# Mutations in an antibody Fv against anaerobic ribonucleoside-triphosphate reductase-activating protein

The target was a bacterial anaerobic ribonucleoside-triphosphate reductase-activating protein: MNYGQIYHNDVANGPGCRTSLFVSGCTHHCKGCFNEMTWDFNYGEKYTAKTEESIIESLEPEYIAGLTILGGEPMELCNQEYIVKLIKRVKELYPKKTIWLYSGYTWEELTDTENKRCHGAHTMEILGMIDILVDGEFVLEKKDMRLKYRGSSNQRIIDVKKTVKENEITLSEYNA

The starting Fv had a heavy chain (HC) and a light chain (LC), each numbered sequentially: VH: QVQLQESGPGLVKPSQTLSLTCSFSGFSLTNRTVAVGWIRQPSGKGLEWLAYIFYNDGKHYNPSLKSRLTISKDTSKNQVSLKITSVTAADTAVYFCARFTLRGFDYWGQGTLVTVSS VL: DIQMTQSTSSLSASVGDRVTITCRASQRISIMLAWYQQKPGKAVKLLIYYANELDSGVPSRFSGSGSGTDYTLTISSLQQEDFATYFCQQLVGLRATFGQGTKLEIK

The predicted pose of the binder on its target:
Amino acid sequence: MNYGQIYHNDVANGPGCRTSLFVSGCTHHCKGCFNEMTWDFNYGEKYTAKTEESIIESLEPEYIAGLTILGGEPMELCNQEYIVKLIKRVKELYPKKTIWLYSGYTWEELTDTENKRCHGAHTMEILGMIDILVDGEFVLEKKDMRLKYRGSSNQRIIDVKKTVKENEITLSEYNA
Amino acid sequence: QVQLQESGPGLVKPSQTLSLTCSFSGFSLTNRTVAVGWIRQPSGKGLEWLAYIFYNDGKHYNPSLKSRLTISKDTSKNQVSLKITSVTAADTAVYFCARFTLRGFDYWGQGTLVTVSS
Amino acid sequence: DIQMTQSTSSLSASVGDRVTITCRASQRISIMLAWYQQKPGKAVKLLIYYANELDSGVPSRFSGSGSGTDYTLTISSLQQEDFATYFCQQLVGLRATFGQGTKLEIK
Repeated sequence: MNYGQIYHNDVANGPGCRTSLFVSGCTHHCKGCFNEMTWDFNYGEKYTAKTEESIIESLEPEYIAGLTILGGEPMELCNQEYIVKLIKRVKELYPKKTIWLYSGYTWEELTDTENKRCHGAHTMEILGMIDILVDGEFVLEKKDMRLKYRGSSNQRIIDVKKTVKENEITLSEYNA
Repeated sequence: QVQLQESGPGLVKPSQTLSLTCSFSGFSLTNRTVAVGWIRQPSGKGLEWLAYIFYNDGKHYNPSLKSRLTISKDTSKNQVSLKITSVTAADTAVYFCARFTLRGFDYWGQGTLVTVSS
Repeated sequence: DIQMTQSTSSLSASVGDRVTITCRASQRISIMLAWYQQKPGKAVKLLIYYANELDSGVPSRFSGSGSGTDYTLTISSLQQEDFATYFCQQLVGLRATFGQGTKLEIK
């Protein structure tokens, strides 16, 4: 897996101050995408054990609210094996910190066991460990600059823990 | 109220096909967050997952038994069926159907005993 | 496949005892674990999911803990209705696997 950027004090991609990991690789190629350079799976730097240690260390300060994973497409199958390892460690070391994940795939696509594009061996485990899924492709025709933590009105900010508990897609209060 | 009920033949002869039906109420397989599955338990033994089926006809089988298993659904009747071919005495067990979710198997039927005997 | 091992097949305890049942995964599964209760003549009941979340209607004397590969189910003060067999199950991937079960007998 490659990544384009890691921000240690991100205030734009989730509540509070967060570490944000911008992964590389995307097959959506949305019109007007904010991160077109990350479509290339070879863009940026190689994600290594050293990279992961740097992310883990950046989460230690109490003022860091959590981890946000975005960029290209975190839920591309080849990215999931690295993402699942990272979030396992974050949940074990920092159980009170939140994990936000952005995906162009919808909840329905991710939980569809027949979806060969995005549903694989790690998909259910990743969904079970994150707090928030911001799902849906960016749609330029639905762009709205007033939205918080999403770019277009079709995207949903899903409270994953409530969704699992209720067996029904339940939107976060941040979806206002 | 979520409920599941198994029905089956009770007794099956070796080499025949075992057919089981799960009838359920209180939910539908049109719900994309759930599946219906089959688990069996031989007398005095543990639980062995067999198969489950999702709303979109997505089917998943225990690989050690896959060549002998067929799962199917009738969404309009709220029914899920399992067939096991070429049965032997090793297939003697209590057979459960259960609803599968991201939380695991959250509702189970009472189970039905199937005995394979000549 | 992820194999789940419950090394204790049965144990005995008295009403009021604190009881701990263990489960081990063949690889790291973090919080992706469920516990079930099976009583003779009753439907199997989901007790705990995601290692430590009580399912709706489960008494507070039940609790789960663990992460990585080692997990425990604890009953803080054993009641007579807690006589049952307890199973763990991993929630990782599409292939469900269960522990062998631990039969809890009340003295």

All structures and changes in binding described here were computed, and none was measured.

(1) HC G58K, in CDR-H2, gave a poorer predicted binder than the starting design, which remained the reference. The glycine had only grazed target E114. Although a lysine could in principle pair with that acid, the mutant could not be placed reliably on the target, so no contacts were available to explain the loss.

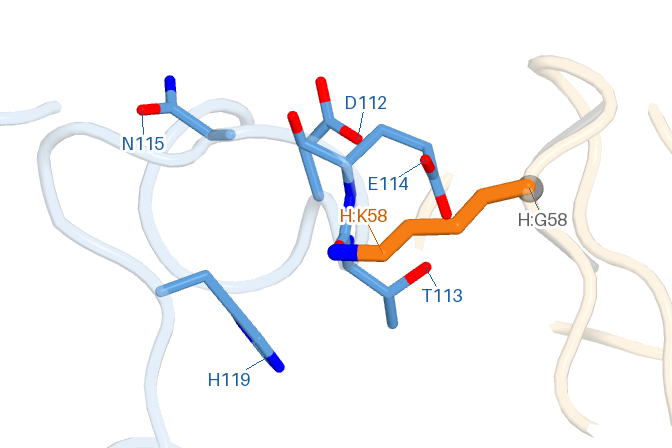
HC G58K overlaid on the reference pose near target D112, T113 and E114, with the old residue in gray, the new in orange and target residues in blue. In every panel, a dashed line is a polar contact in that particular model; the text follows the consensus of the predictions, so the two can differ.

(2) HC F54Y, also in CDR-H2, underperformed in silico and was dropped. The phenylalanine had rested against target T113. Tyrosine keeps the ring and adds a hydroxyl, which may have been poorly accommodated in this background, but the modelled complex was too uncertain to show it.

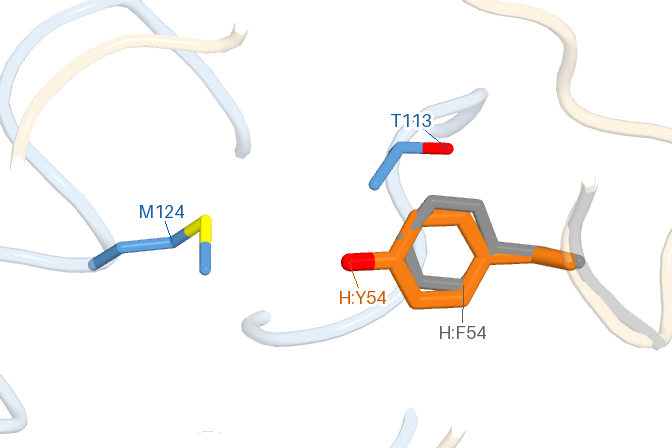
HC F54Y overlaid on the reference pose, with target T113 and M124.

(3) HC R32G, in CDR-H1, was favored by the calculation, and this design became the reference. The arginine had lain against target E108 without forming a salt bridge, whereas the glycine merely brushed target T111. The contacts did not account for the gain. Losing a long side chain, or gaining backbone freedom, may have let the loop settle more comfortably.

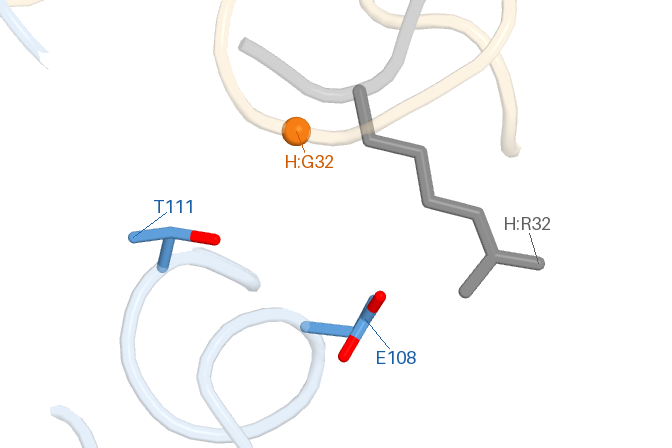
HC R32G, with target E108 and T111.

(4) With HC L102V + HC R103D, in CDR-H3, the modelled interaction became much weaker, and neither mutation was kept. In the reference, HC L102 sat on a hydrophobic patch formed by target W107, M124 and V164, while HC R103 lay against V164 and hydrogen-bonded to its backbone. The mutant had no dependable binding geometry. Valine may have been too short to fill the patch, and an aspartate side chain cannot donate hydrogen bonds as arginine does, but the two effects were not separated.

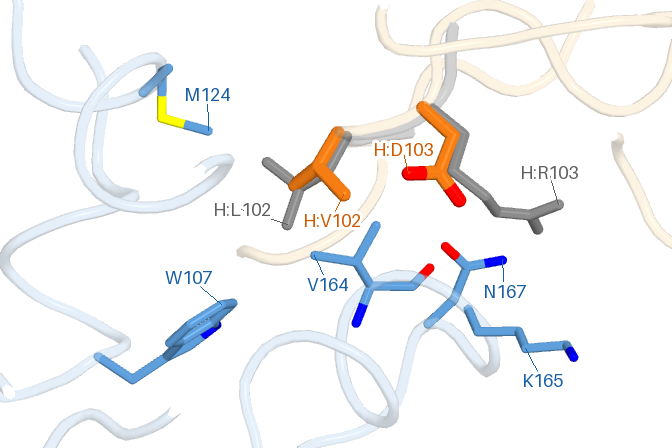
HC L102V + HC R103D superimposed on the reference pose, with target W107, M124, V164 and K165.

(5) HC T33V + LC L94T was predicted to be harmless but of no clear benefit, so the reference stood. In CDR-H1, HC T33 had touched target W107 and N167 and hydrogen-bonded to the N167 backbone. Valine, similar in size but lacking the hydroxyl, met target T111 instead. In CDR-L3, LC L94 had contacted target T113, whereas the threonine found no lasting partner. Elsewhere, HC V34 lost contact with target N167 and HC R103 gained a hydrogen bond to the backbone of target K165, so gains and losses may have balanced.

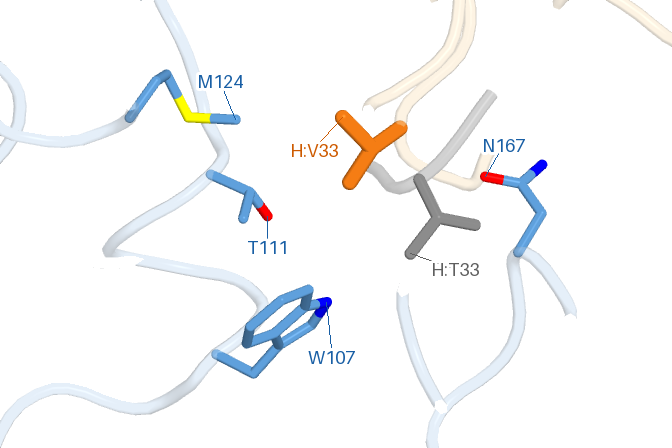
HC T33V, with target W107, T111, M124 and N167.

(6) LC S30H + LC M32N, in CDR-L1, was strongly disfavored by the calculation and was discarded. LC S30 had contacted target K88, and LC M32 had lain along target E125. No trustworthy complex emerged for the mutant. Histidine may have been too bulky for the serine's site, or the short, polar asparagine may have failed to replace the packing surface of methionine.

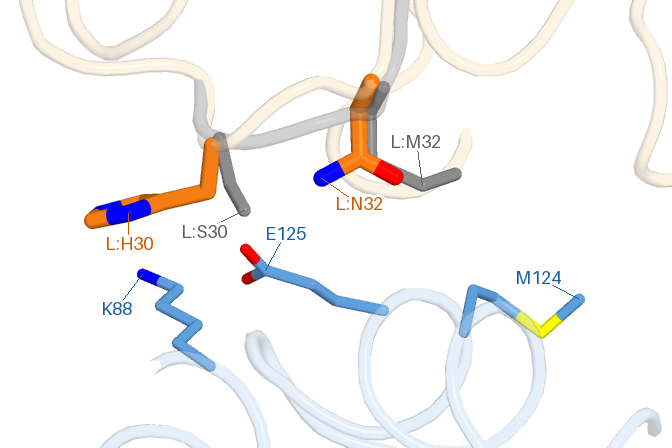
LC S30H + LC M32N overlaid on the reference pose, with target K88, M124 and E125.

(7) HC R103P + LC I31L produced a far poorer predicted binder, leaving the reference unchanged. The arginine had engaged target V164, and the CDR-L1 isoleucine had rested on target M129. The mutant's placement was unresolved. Proline restricts the backbone and offers no hydrogen-bond donor, which made it a plausible cause, although the different branching of leucine could also have contributed.

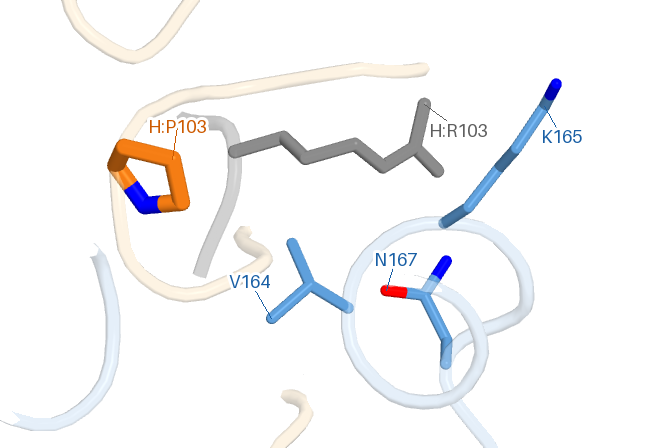
HC R103P superimposed on the reference pose, with target V164, K165 and N167.

(8) HC T33S + LC V92K outperformed the reference in silico, and both mutations were carried forward. The serine exchanged the threonine's contacts with target W107 and N167 for a hydrogen bond to target T111. In CDR-L3, where LC V92 had no stable partner in the reference, the lysine formed a salt bridge with target E125, though it also approached the like charge of target K88. New packing appeared between LC I31 and target G128, LC M32 and target M124, and LC Y49 and target V164, while HC V34 left target N167. The salt bridge and broader LC packing probably outweighed the repulsion, but neither mutation was tested alone.

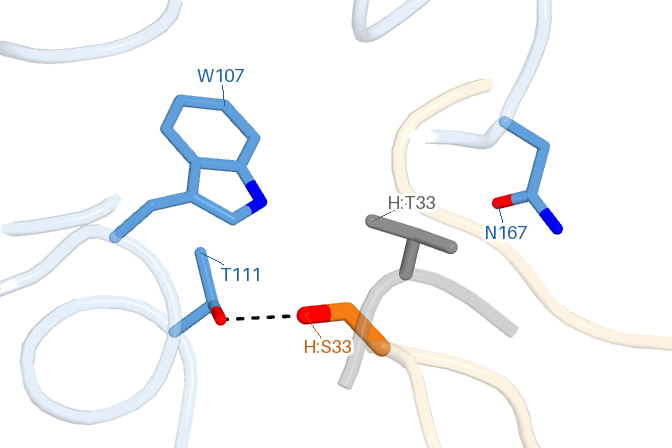
HC T33S, with target W107, T111 and N167.

(9) HC F54Y + HC N56R, both in CDR-H2, was predicted to be harmful and was not adopted. The tyrosine lay against target T113 as the phenylalanine had, and the arginine replaced the asparagine's hydrogen bond to target D112 with a salt bridge. These apparently compatible contacts did not explain the decline, and a new charge pair was evidently no guarantee of a better prediction.

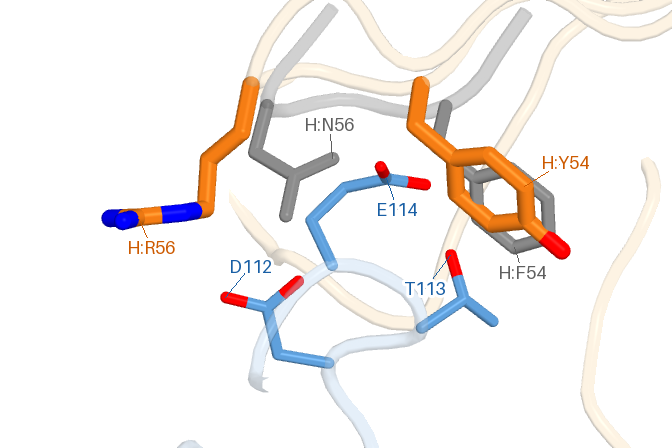
HC F54Y + HC N56R, with target D112, T113 and E114.

(10) HC N56R + LC L91Y strengthened the modelled interaction, and the design became the reference. The arginine again formed a salt bridge with target D112. In CDR-L3, LC L91 had made no persistent contact, whereas the larger tyrosine reached target M124. HC R103 and LC Y50 gained hydrogen bonds to the target backbone at K165 and M124, respectively, and LC I31 lost contact with target M129. Design 9 had the same background and the same arginine, so the difference lay in adding LC L91Y, omitting HC F54Y, or both. Aromatic rings pack well against methionine, which may have helped here.

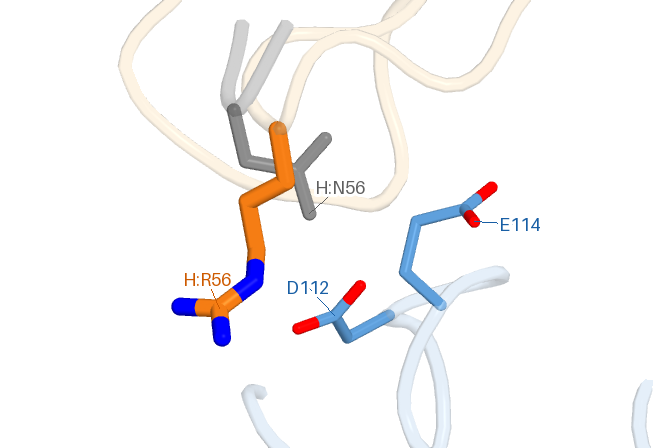
HC N56R, with target D112 and E114.

(11) The calculation disfavored HC S33Y + HC R56H, and the reference was retained. HC S33 had sat against target T111, with a hydrogen bond between their backbones. The tyrosine spread across target T111, T113 and M124 but lacked that bond, and LC Y91 lost its own contact with M124. The histidine hydrogen-bonded to target T113 and touched target E114 in place of the salt bridge with target D112. Competition between the tyrosines, loss of the charge pair, or both may have cost more than the added packing returned.

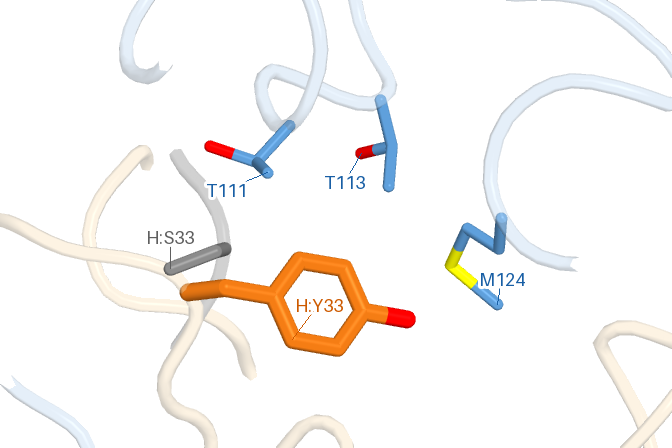
HC S33Y, with target T111, T113 and M124.

(12) HC R103E underperformed by a wide margin in silico and was rejected. The arginine had lain against target V164 and K165 and hydrogen-bonded to the backbone of each, whereas the glutamate mutant adopted no well-defined position. These target residues lie near the C-terminal end of a helix, where exposed carbonyls, together with nearby target E166, would be expected to suit a positive donor and repel an acid. This single mutation isolated the importance of HC position 103 and was consistent with the large losses in designs 4 and 7.

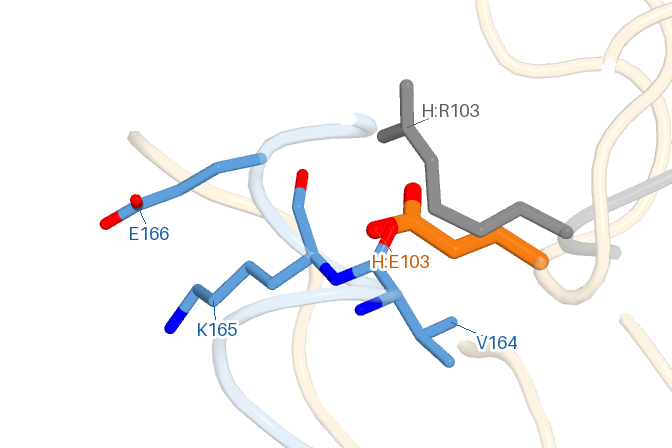
HC R103E, with target V164, K165 and E166.

(13) LC S30R + LC I31Q was predicted to be very harmful, and neither mutation was retained. In the reference, LC S30 touched and hydrogen-bonded to target E125, and LC I31 covered target G128. The mutant complex could not be modelled with confidence. As in design 6, a larger residue at LC position 30 may have crowded the target surface. The polar glutamine may also have been a poor substitute for isoleucine against a helical glycine.

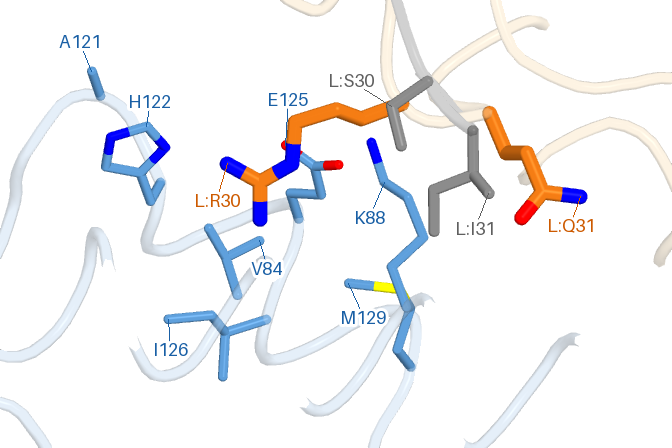
LC S30R + LC I31Q overlaid on the reference pose, with target residues including K88, E125 and M129.

(14) HC F54Y + HC G58K gave a better predicted binder, and both mutations were kept. The tyrosine preserved the contact with target T113 and extended to target E114. The lysine packed against E114, bonded to it through its own backbone, and hydrogen-bonded to the backbone of T113. The HC G32 backbone also gained hydrogen bonds to target D112 and T113, while HC T101 left target N167 and LC L94 left T113. Each mutation alone had been disfavored in the starting design. Their success here suggested that they depended on each other, on the mutations acquired since, or on both.

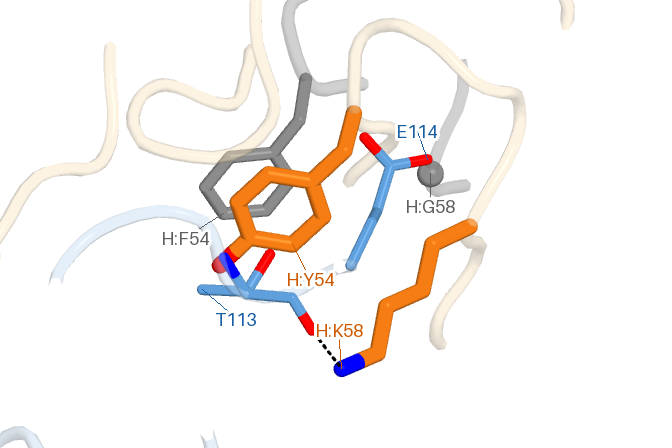
HC F54Y + HC G58K, with target T113 and E114.

Design 14 was the best overall, a far better predicted binder than the starting design, with a confidently modelled interface. It carried HC R32G + T33S + F54Y + N56R + G58K and LC L91Y + V92K: VH: QVQLQESGPGLVKPSQTLSLTCSFSGFSLTNGSVAVGWIRQPSGKGLEWLAYIYYRDKKHYNPSLKSRLTISKDTSKNQVSLKITSVTAADTAVYFCARFTLRGFDYWGQGTLVTVSS VL: DIQMTQSTSSLSASVGDRVTITCRASQRISIMLAWYQQKPGKAVKLLIYYANELDSGVPSRFSGSGSGTDYTLTISSLQQEDFATYFCQQYKGLRATFGQGTKLEIK

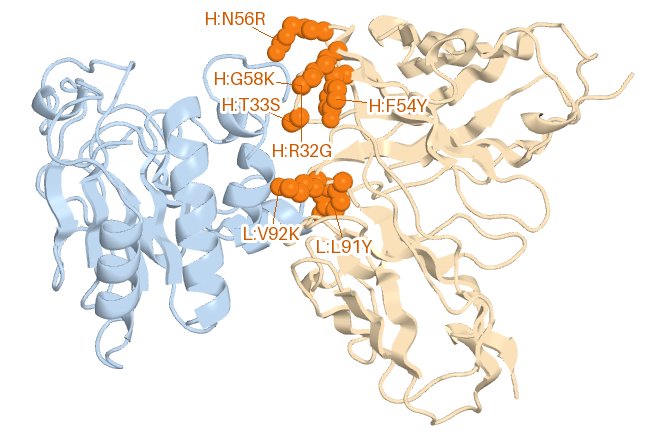
The final complex, with the target in pale blue, the Fv in pale orange and side chains that differ from the start as orange spheres.

The predictions favored a binder that covered the target's hydrophobic surface and met the neighboring acids with positive side chains. Leucine at HC 102 filled the patch at target W107, M124 and V164. Nonpolar or aromatic residues at LC I31, M32, Y49, Y50 and Y91 added packing there and extended it to target G128 and M129. Arginine at HC 103, bonded to the target backbone at K165, was the most clearly supported preference. Target E125 was best served by lysine at LC 92 and a small hydrogen-bonding serine at LC 30. Along target T111 to E114, the favored combination was glycine and serine at HC 32 and 33, arginine at HC 56 bridging to target D112 and E114, and tyrosine at HC 54 together with lysine at HC 58.

The calculations argued against an acid or proline at HC 103, and against introducing HC Y54 or HC K58 without the other. They also disfavored designs with a shorter residue at HC 102, bulky residues at LC 30 or HC 33, polar replacements at LC 31 or 32, or histidine at HC 56, although each of these was tested only alongside another mutation.